Designing a minibinder for a Bacillaceae RNA 2',3'-cyclic phosphodiesterase

The target, an RNA 2',3'-cyclic phosphodiesterase: MSAHYFLGFHADITVREKAVQMQHKLQAADYFRHLTGPQDFHVTLLFLGGWVQGRREKLWTQLQDKQLPAFSLTFSRYAVFGRSERPRVLFLRPDPEGALDEIYQTVIREAARLDFPVPARGYHPHLTLAKKAGKRPFPEPVYGDMEPVTMPVQKLTLYKVRPESNPRYQAEKTIDLGERR

The starting binder, 65 residues long: MLSPEDIEVKAEAKQKIKEAMKMSRKEAREELELLKEYLESNYLENGMDDILDLIDERIDKLEKQ

This is the structural model for those sequences.
Amino acid sequence: MSAHYFLGFHADITVREKAVQMQHKLQAADYFRHLTGPQDFHVTLLFLGGWVQGRREKLWTQLQDKQLPAFSLTFSRYAVFGRSERPRVLFLRPDPEGALDEIYQTVIREAARLDFPVPARGYHPHLTLAKKAGKRPFPEPVYGDMEPVTMPVQKLTLYKVRPESNPRYQAEKTIDLGERR
Amino acid sequence: MLSPEDIEVKAEAKQKIKEAMKMSRKEAREELELLKEYLESNYLENGMDDILDLIDERIDKLEKQ
Repeated sequence: MSAHYFLGFHADITVREKAVQMQHKLQAADYFRHLTGPQDFHVTLLFLGGWVQGRREKLWTQLQDKQLPAFSLTFSRYAVFGRSERPRVLFLRPDPEGALDEIYQTVIREAARLDFPVPARGYHPHLTLAKKAGKRPFPEPVYGDMEPVTMPVQKLTLYKVRPESNPRYQAEKTIDLGERR
Repeated sequence: MLSPEDIEVKAEAKQKIKEAMKMSRKEAREELELLKEYLESNYLENGMDDILDLIDERIDKLEKQ
């Protein structure tokens, strides 16, 4: 009954292809039980979960009026989260981007006005390559630089989570990002 | 180490796992996957490994049974 949603940014074809190459290069299937599918690469902005539909819809409408800026993301590093010997998540980390931080602050401010329980910790954008720790210990350390890849970010997307589906994340609505007025 | 918010989130997650395991096999799997997405999106870096491991164990059990 309760569907889960998040706001985020879809990977373009160039980042998608690099993400697949990195999954192979890092042998992600040997150390993680689930690889992100090629149609599922994204960067989450705010996970809304099962937040009530009327409030979610009102947030979406308000964001359409905010003239949120387009920007670019560059991925030049990969890393892991979780226990150091058996990490849970392998991801690409985007380089710092002020426009993304500005969009995040705008979104959490509007969500808070609608009583969304914004997490107290900060925003740590990432593009997940793989998750769910495998049986083999991850070689230590598995993090580092990668050949940089850049994508334009021109749309903010509302995704519905479909856990049993492939692709897992269904784009339901989009806002075109653009110049400030 | 763990903030009060992190402790409360873990307790709520444990309760949600208990409730999910009372559902049908398909419903339980979906609820656990959604709970995992929530935790991974919002709390991955701060001491959630134990609860995420528990969720994965329960999903694995449902898939094998």

The site combines nonpolar target residues (F47, F81, V89, V161, P163) with basic ones (R83, R88, R121, K131, K132, R168). The binder meets it mainly with helices 2 and 3 and the loop between them. All structures and binding effects here are computed, not measured. Each mutant is built on and compared with the working design, the best so far.

What does L52T do in helix 3? Predicted binding is essentially unchanged, so the working design stays. Leucine rests against target R88, while the shorter threonine only grazes it, suggesting that this contact contributes little.

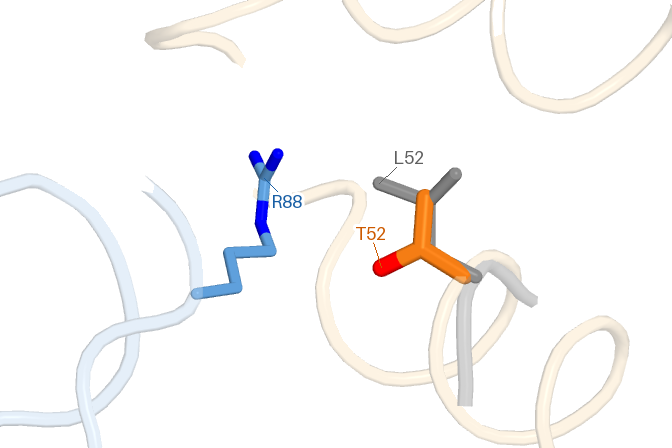
L52T beside target R88, with the old side chain gray, the new one orange and target residues blue. Dashes in these pictures mark polar contacts in a single prediction; the discussion ignores those that don't recur across predictions.

How do R29K, E33A and S41P fare together in helix 2? The mutant is inferior by the score and is dropped. The original residues pair with target E164, pair with R168 and pack against F47, respectively; the mutant cannot be placed reliably. Alanine removes a charge and proline can disrupt a helix, but their effects cannot be separated.

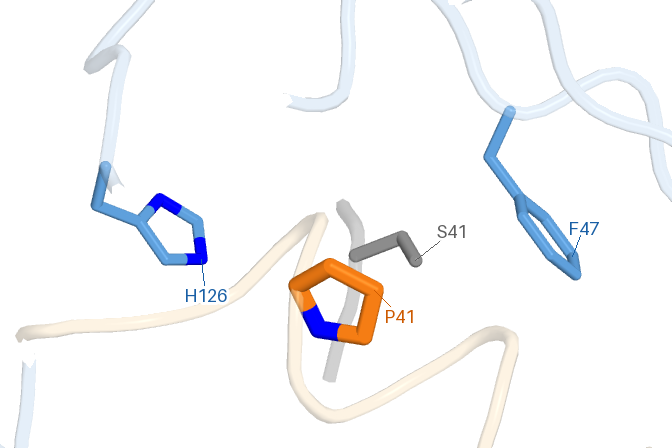
S41P with target F47 and H126.

What about E33G, E37L and E40L, also in helix 2? They are predicted to diminish binding sharply and are discarded. These three glutamates form salt bridges with target K131 or R168, and E37 also hydrogen-bonds to Y169. No dependable pose emerges, plausibly because the helix loses so much charge complementarity.

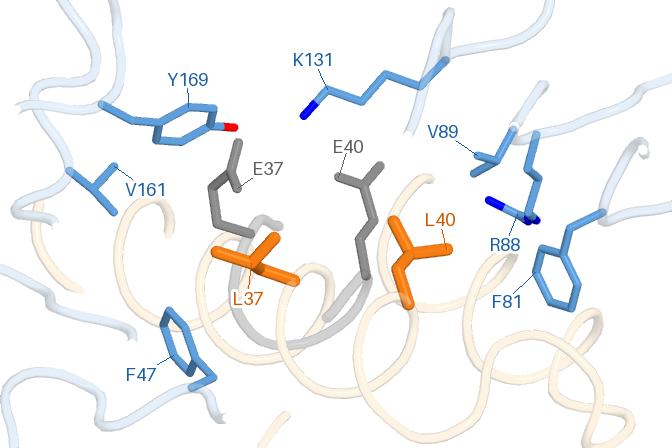
E37L and E40L near target F47, V89, K131 and Y169.

Suppose E37Y is paired with D56Y in helix 3? This is computed to be strongly unfavorable, and neither edit stays. Both acids bridge to the target, E37 to K131 and R168, and D56 to R88. Bulky, neutral tyrosines cannot make those bridges, though the uncertain pose leaves their own contacts unknown.

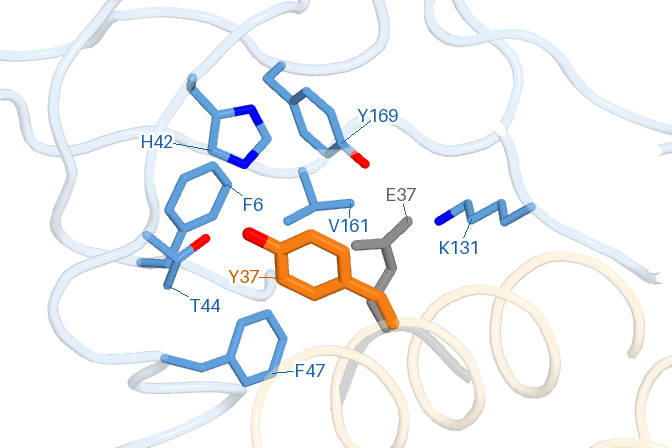
E37Y laid onto the earlier design's pose, near target F47, K131 and Y169.

What happens with N46D in the loop? The score is about level, and asparagine stays. Its hydrogen bond to target R121 becomes a salt bridge, and binder E27 gains contact with target M1. Either polar side chain appears to suit the arginine.

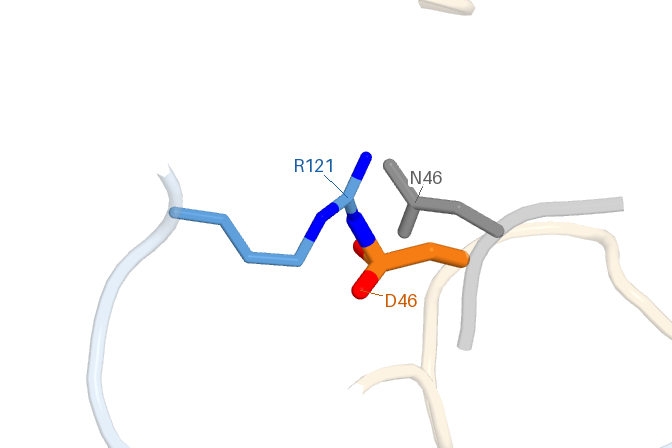
N46D beside target R121.

And Y43W, in the same loop? It is computed to be roughly neutral and is not adopted. Tyrosine lies against target R121, and the larger tryptophan also reaches P119, without evident benefit.

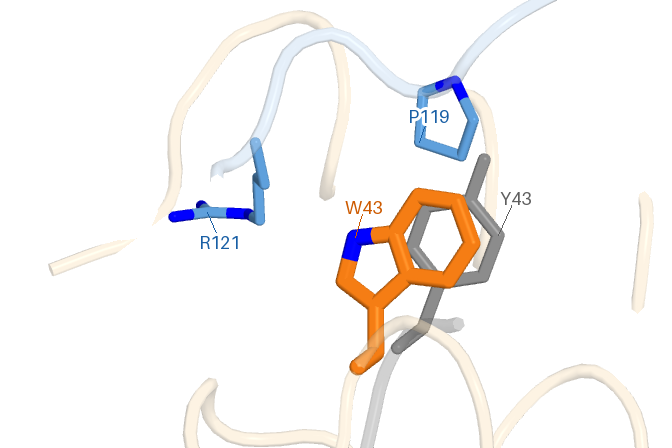
Y43W with target P119 and R121.

What does E37K do alone? It is predicted to diminish binding, so glutamate stays. The edit puts a positive charge where an acid pairs with target K131 and R168. Repulsion is a reasonable inference, although the model finds no trustworthy placement.

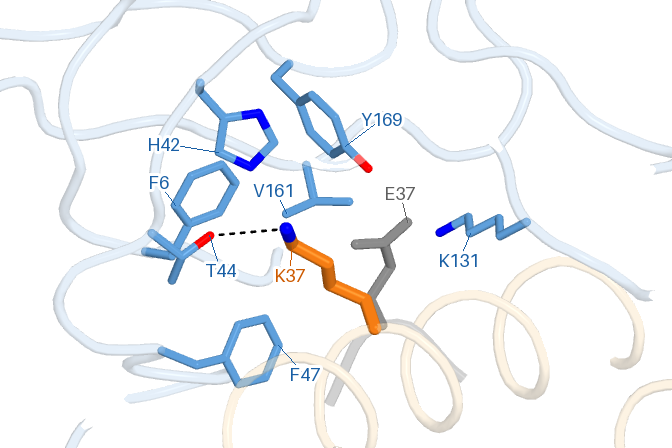
E37K near target F47, K131 and Y169.

How does E37T compare? It is inferior by the score and is set aside, again with an unresolved pose. Threonine is neutral, so repulsion cannot explain both results. The likelier common cause is losing glutamate, which bridges the target's bases, hydrogen-bonds to Y169 and packs against F47.

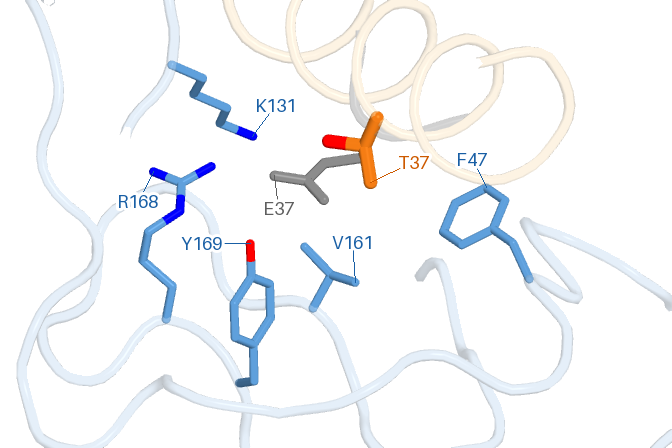
E37T near target F47, K131, R168 and Y169.

What follows from M1G at the binder's N-terminus together with L52M? The pair is computed to be favorable and enters the working design. Position 1 has no lasting target contact before or after, and M52 lies against target R88 as leucine does. Binder L44 gains a backbone hydrogen bond to R88, which may help, but neither edit can be credited individually.

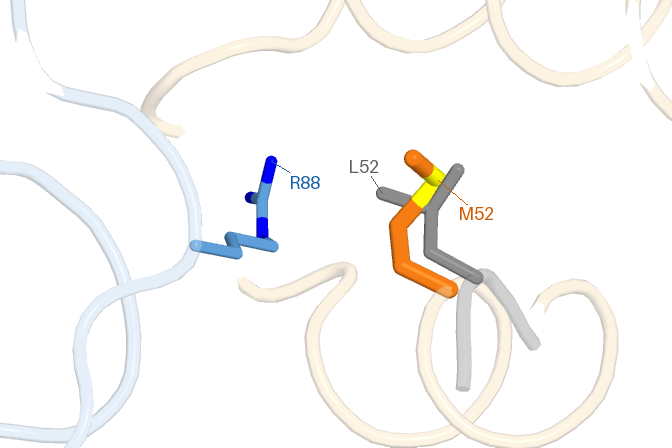
L52M beside target R88.

What about E37Q with the loop edit L44M? Together they are predicted to diminish binding and are dropped. Glutamine keeps the packing against target F47, V161 and Y169 but loses both salt bridges and the hydrogen bond. Methionine keeps most of leucine's contacts, except target F91, while binder E45 and N46 also lose contacts. The result fits a need for charge at 37, without isolating it.

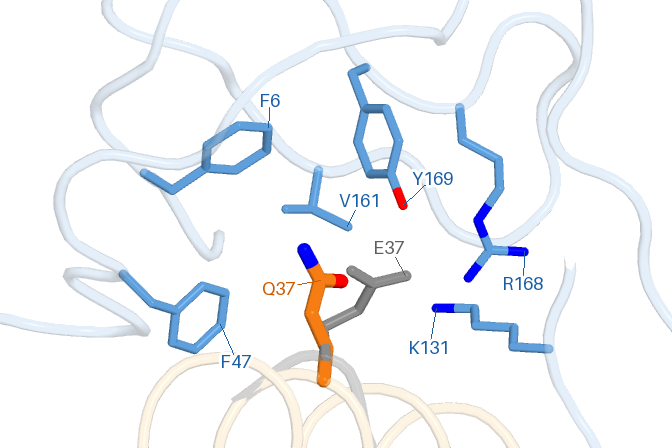
E37Q near target F47, K131, R168 and Y169.

How does L44P fare alone? It is predicted to boost binding and joins the working design. Proline gives up target V89 and F91 but keeps F81, H126 and the backbone hydrogen bond to R88. Nearby, binder N42 now packs against target F47 and hydrogen-bonds to its backbone, although E33 and E45 each lose a contact. Proline restricts the backbone and may hold the loop in a better-fitting shape.

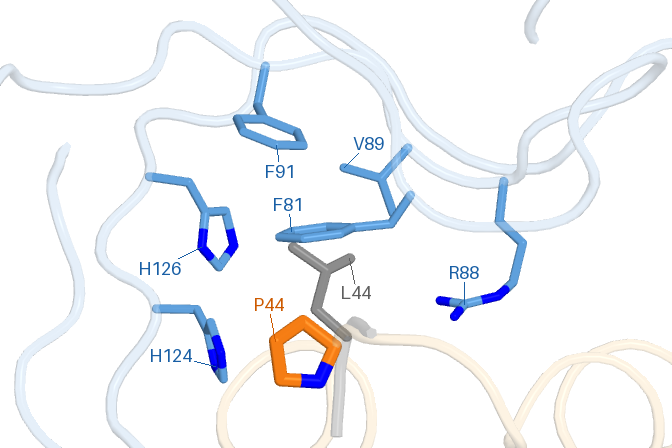
L44P among target F81, R88, V89, F91 and H126.

What if E37Y, Y43W and P44Y are combined? The mutant is far inferior by the score and is discarded. Y37 finds hydrogen bonds to target H42 and T44 but gives up the R168 bridge and the bond to Y169. W43 loses target P119, and Y44 reaches H124 while losing H126 and the R88 bond. Binder E5, S41 and N42 lose contacts too, suggesting that the larger rings together shift the binder.

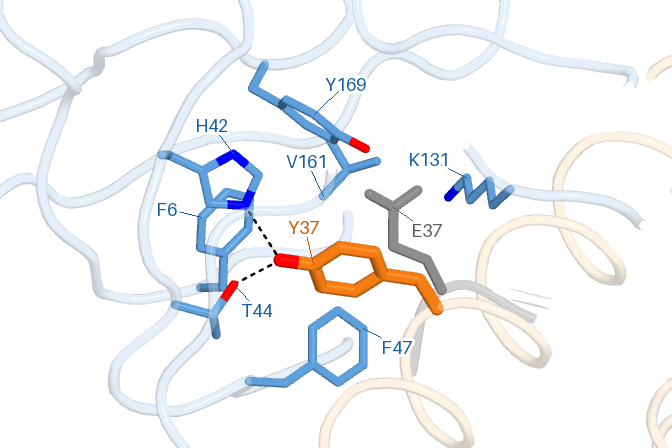
E37Y near target F6, H42, T44, F47 and Y169.

What comes of L34H, S41Y and D56Y? They are computed to be highly unfavorable, and none is kept. In helix 2, histidine retains target H4 but loses leucine's nonpolar partners V161 and P163. Y41 extends beyond target F47 to T44, L45 and L46, while Y56 still touches K132. Binder E5 and R29 lose their partners, so the tyrosine's added reach may come at the expense of overall fit.

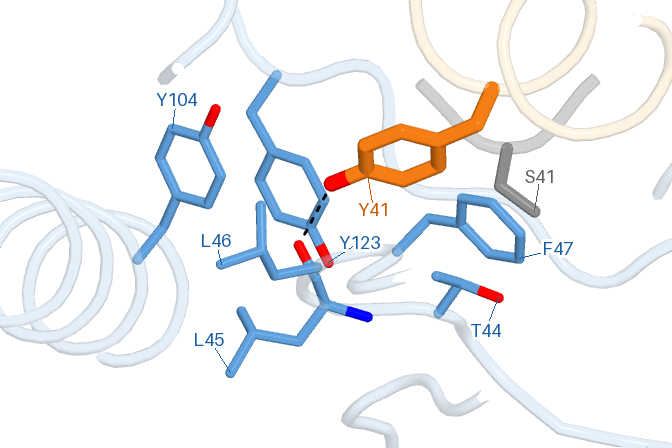
S41Y with target T44, L45, L46 and F47.

What about K26R and Y38M in helix 2, along with M52Q? This mutant is superior by the score and becomes the working design. R26 brushes target M1, where lysine has no stable contact, while M38 and Q52 keep their predecessors' partners, F47 and R88. Binder E30, E40 and S41 gain packing against target P163, V89 and T44, respectively, though E33 loses its R168 bridge. Closer seating of helix 2 could explain the gain, which belongs to the set.

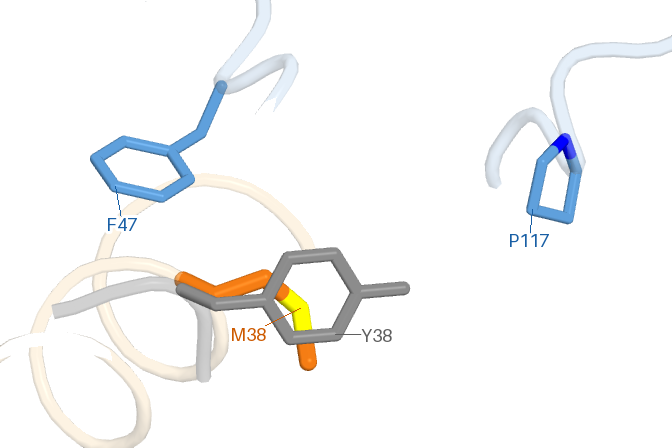
Y38M with target F47 and P117.

How do D6Q in helix 1, E40R and D49L in helix 3 fare? They are predicted to diminish binding greatly and are dropped. The three acids bridge to target R121, K131 and R88, respectively. Q6 and L49 merely touch their arginines, and R40 places a positive charge beside K131. Binder D53 gains salt bridges, but the loop loses its backbone bonds to R88. Poorer charge matching is the likely cost.

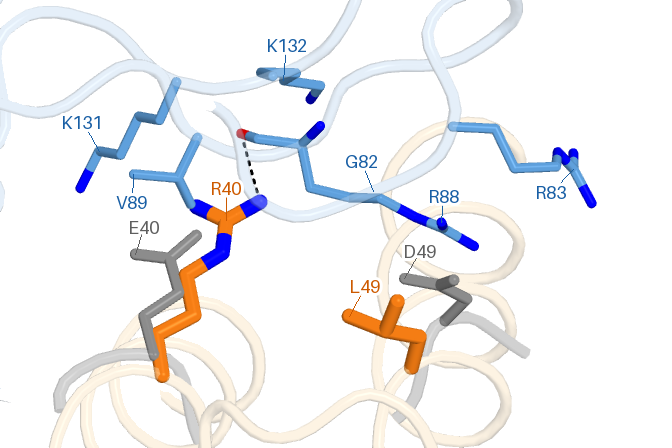
E40R and D49L near target R83, R88, V89 and K131.

What does E30I do in helix 2? It is computed to be favorable and is kept. Glutamate packs against target M1 and P163 but sits close to the like-charged E164. Isoleucine touches all three, and salt bridges form from binder R26 to E164 and from binder E33 to R168. Relieving repulsion while offering a nonpolar surface probably explains the gain.

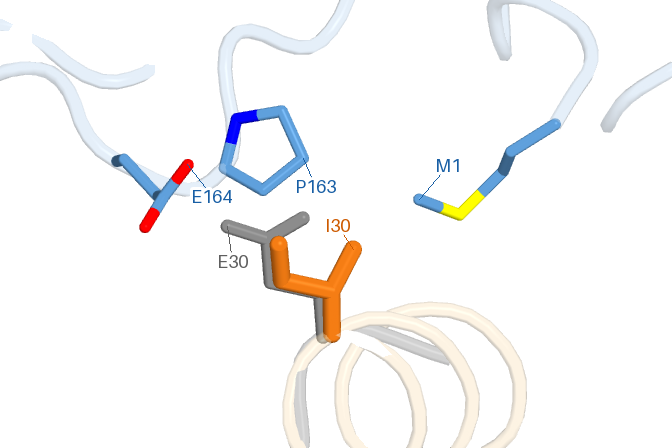
E30I with target M1, P163 and E164.

The best design overall carries M1G, K26R, E30I, Y38M, L44P and L52Q. It is far superior to the start by the score, and its interface is predicted with confidence.

Its sequence: GLSPEDIEVKAEAKQKIKEAMKMSRREARIELELLKEMLESNYPENGMDDIQDLIDERIDKLEKQ

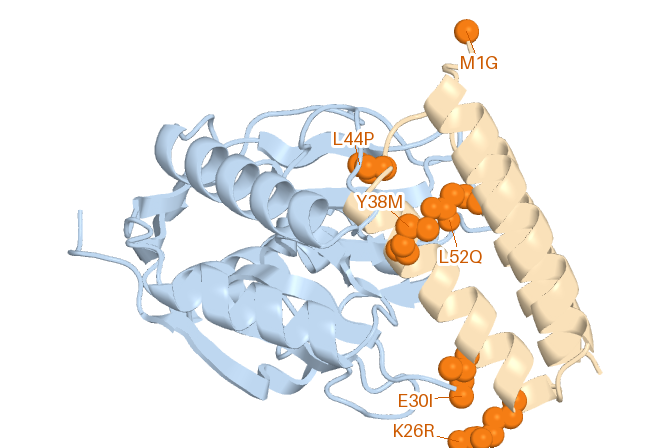
The whole final complex, with the target pale blue, the binder pale orange and side chains that differ from the start as orange spheres.

For this target, the predictions favor acids facing the basic residues. The clearest case is binder E37, against target R168 and Y169: every mutant replacing it fares worse. Binder D6, E33, E40 and D49 also seem worth keeping, though they are only changed in groups. Near target E164 the preference reverses, with arginines at binder positions 26 and 29 and a nonpolar isoleucine at 30.

The favored packing comes from binder L34 against target V161 and P163, M38 and a small S41 against F47, and P44 against F81 and H126. Of these, only the proline's benefit is isolated. Positions 43, 46 and 52 appear tolerant. The predictions argue against stripping acids from the binding face, placing like charges together, and adding several bulky rings to helix 2 and the loop.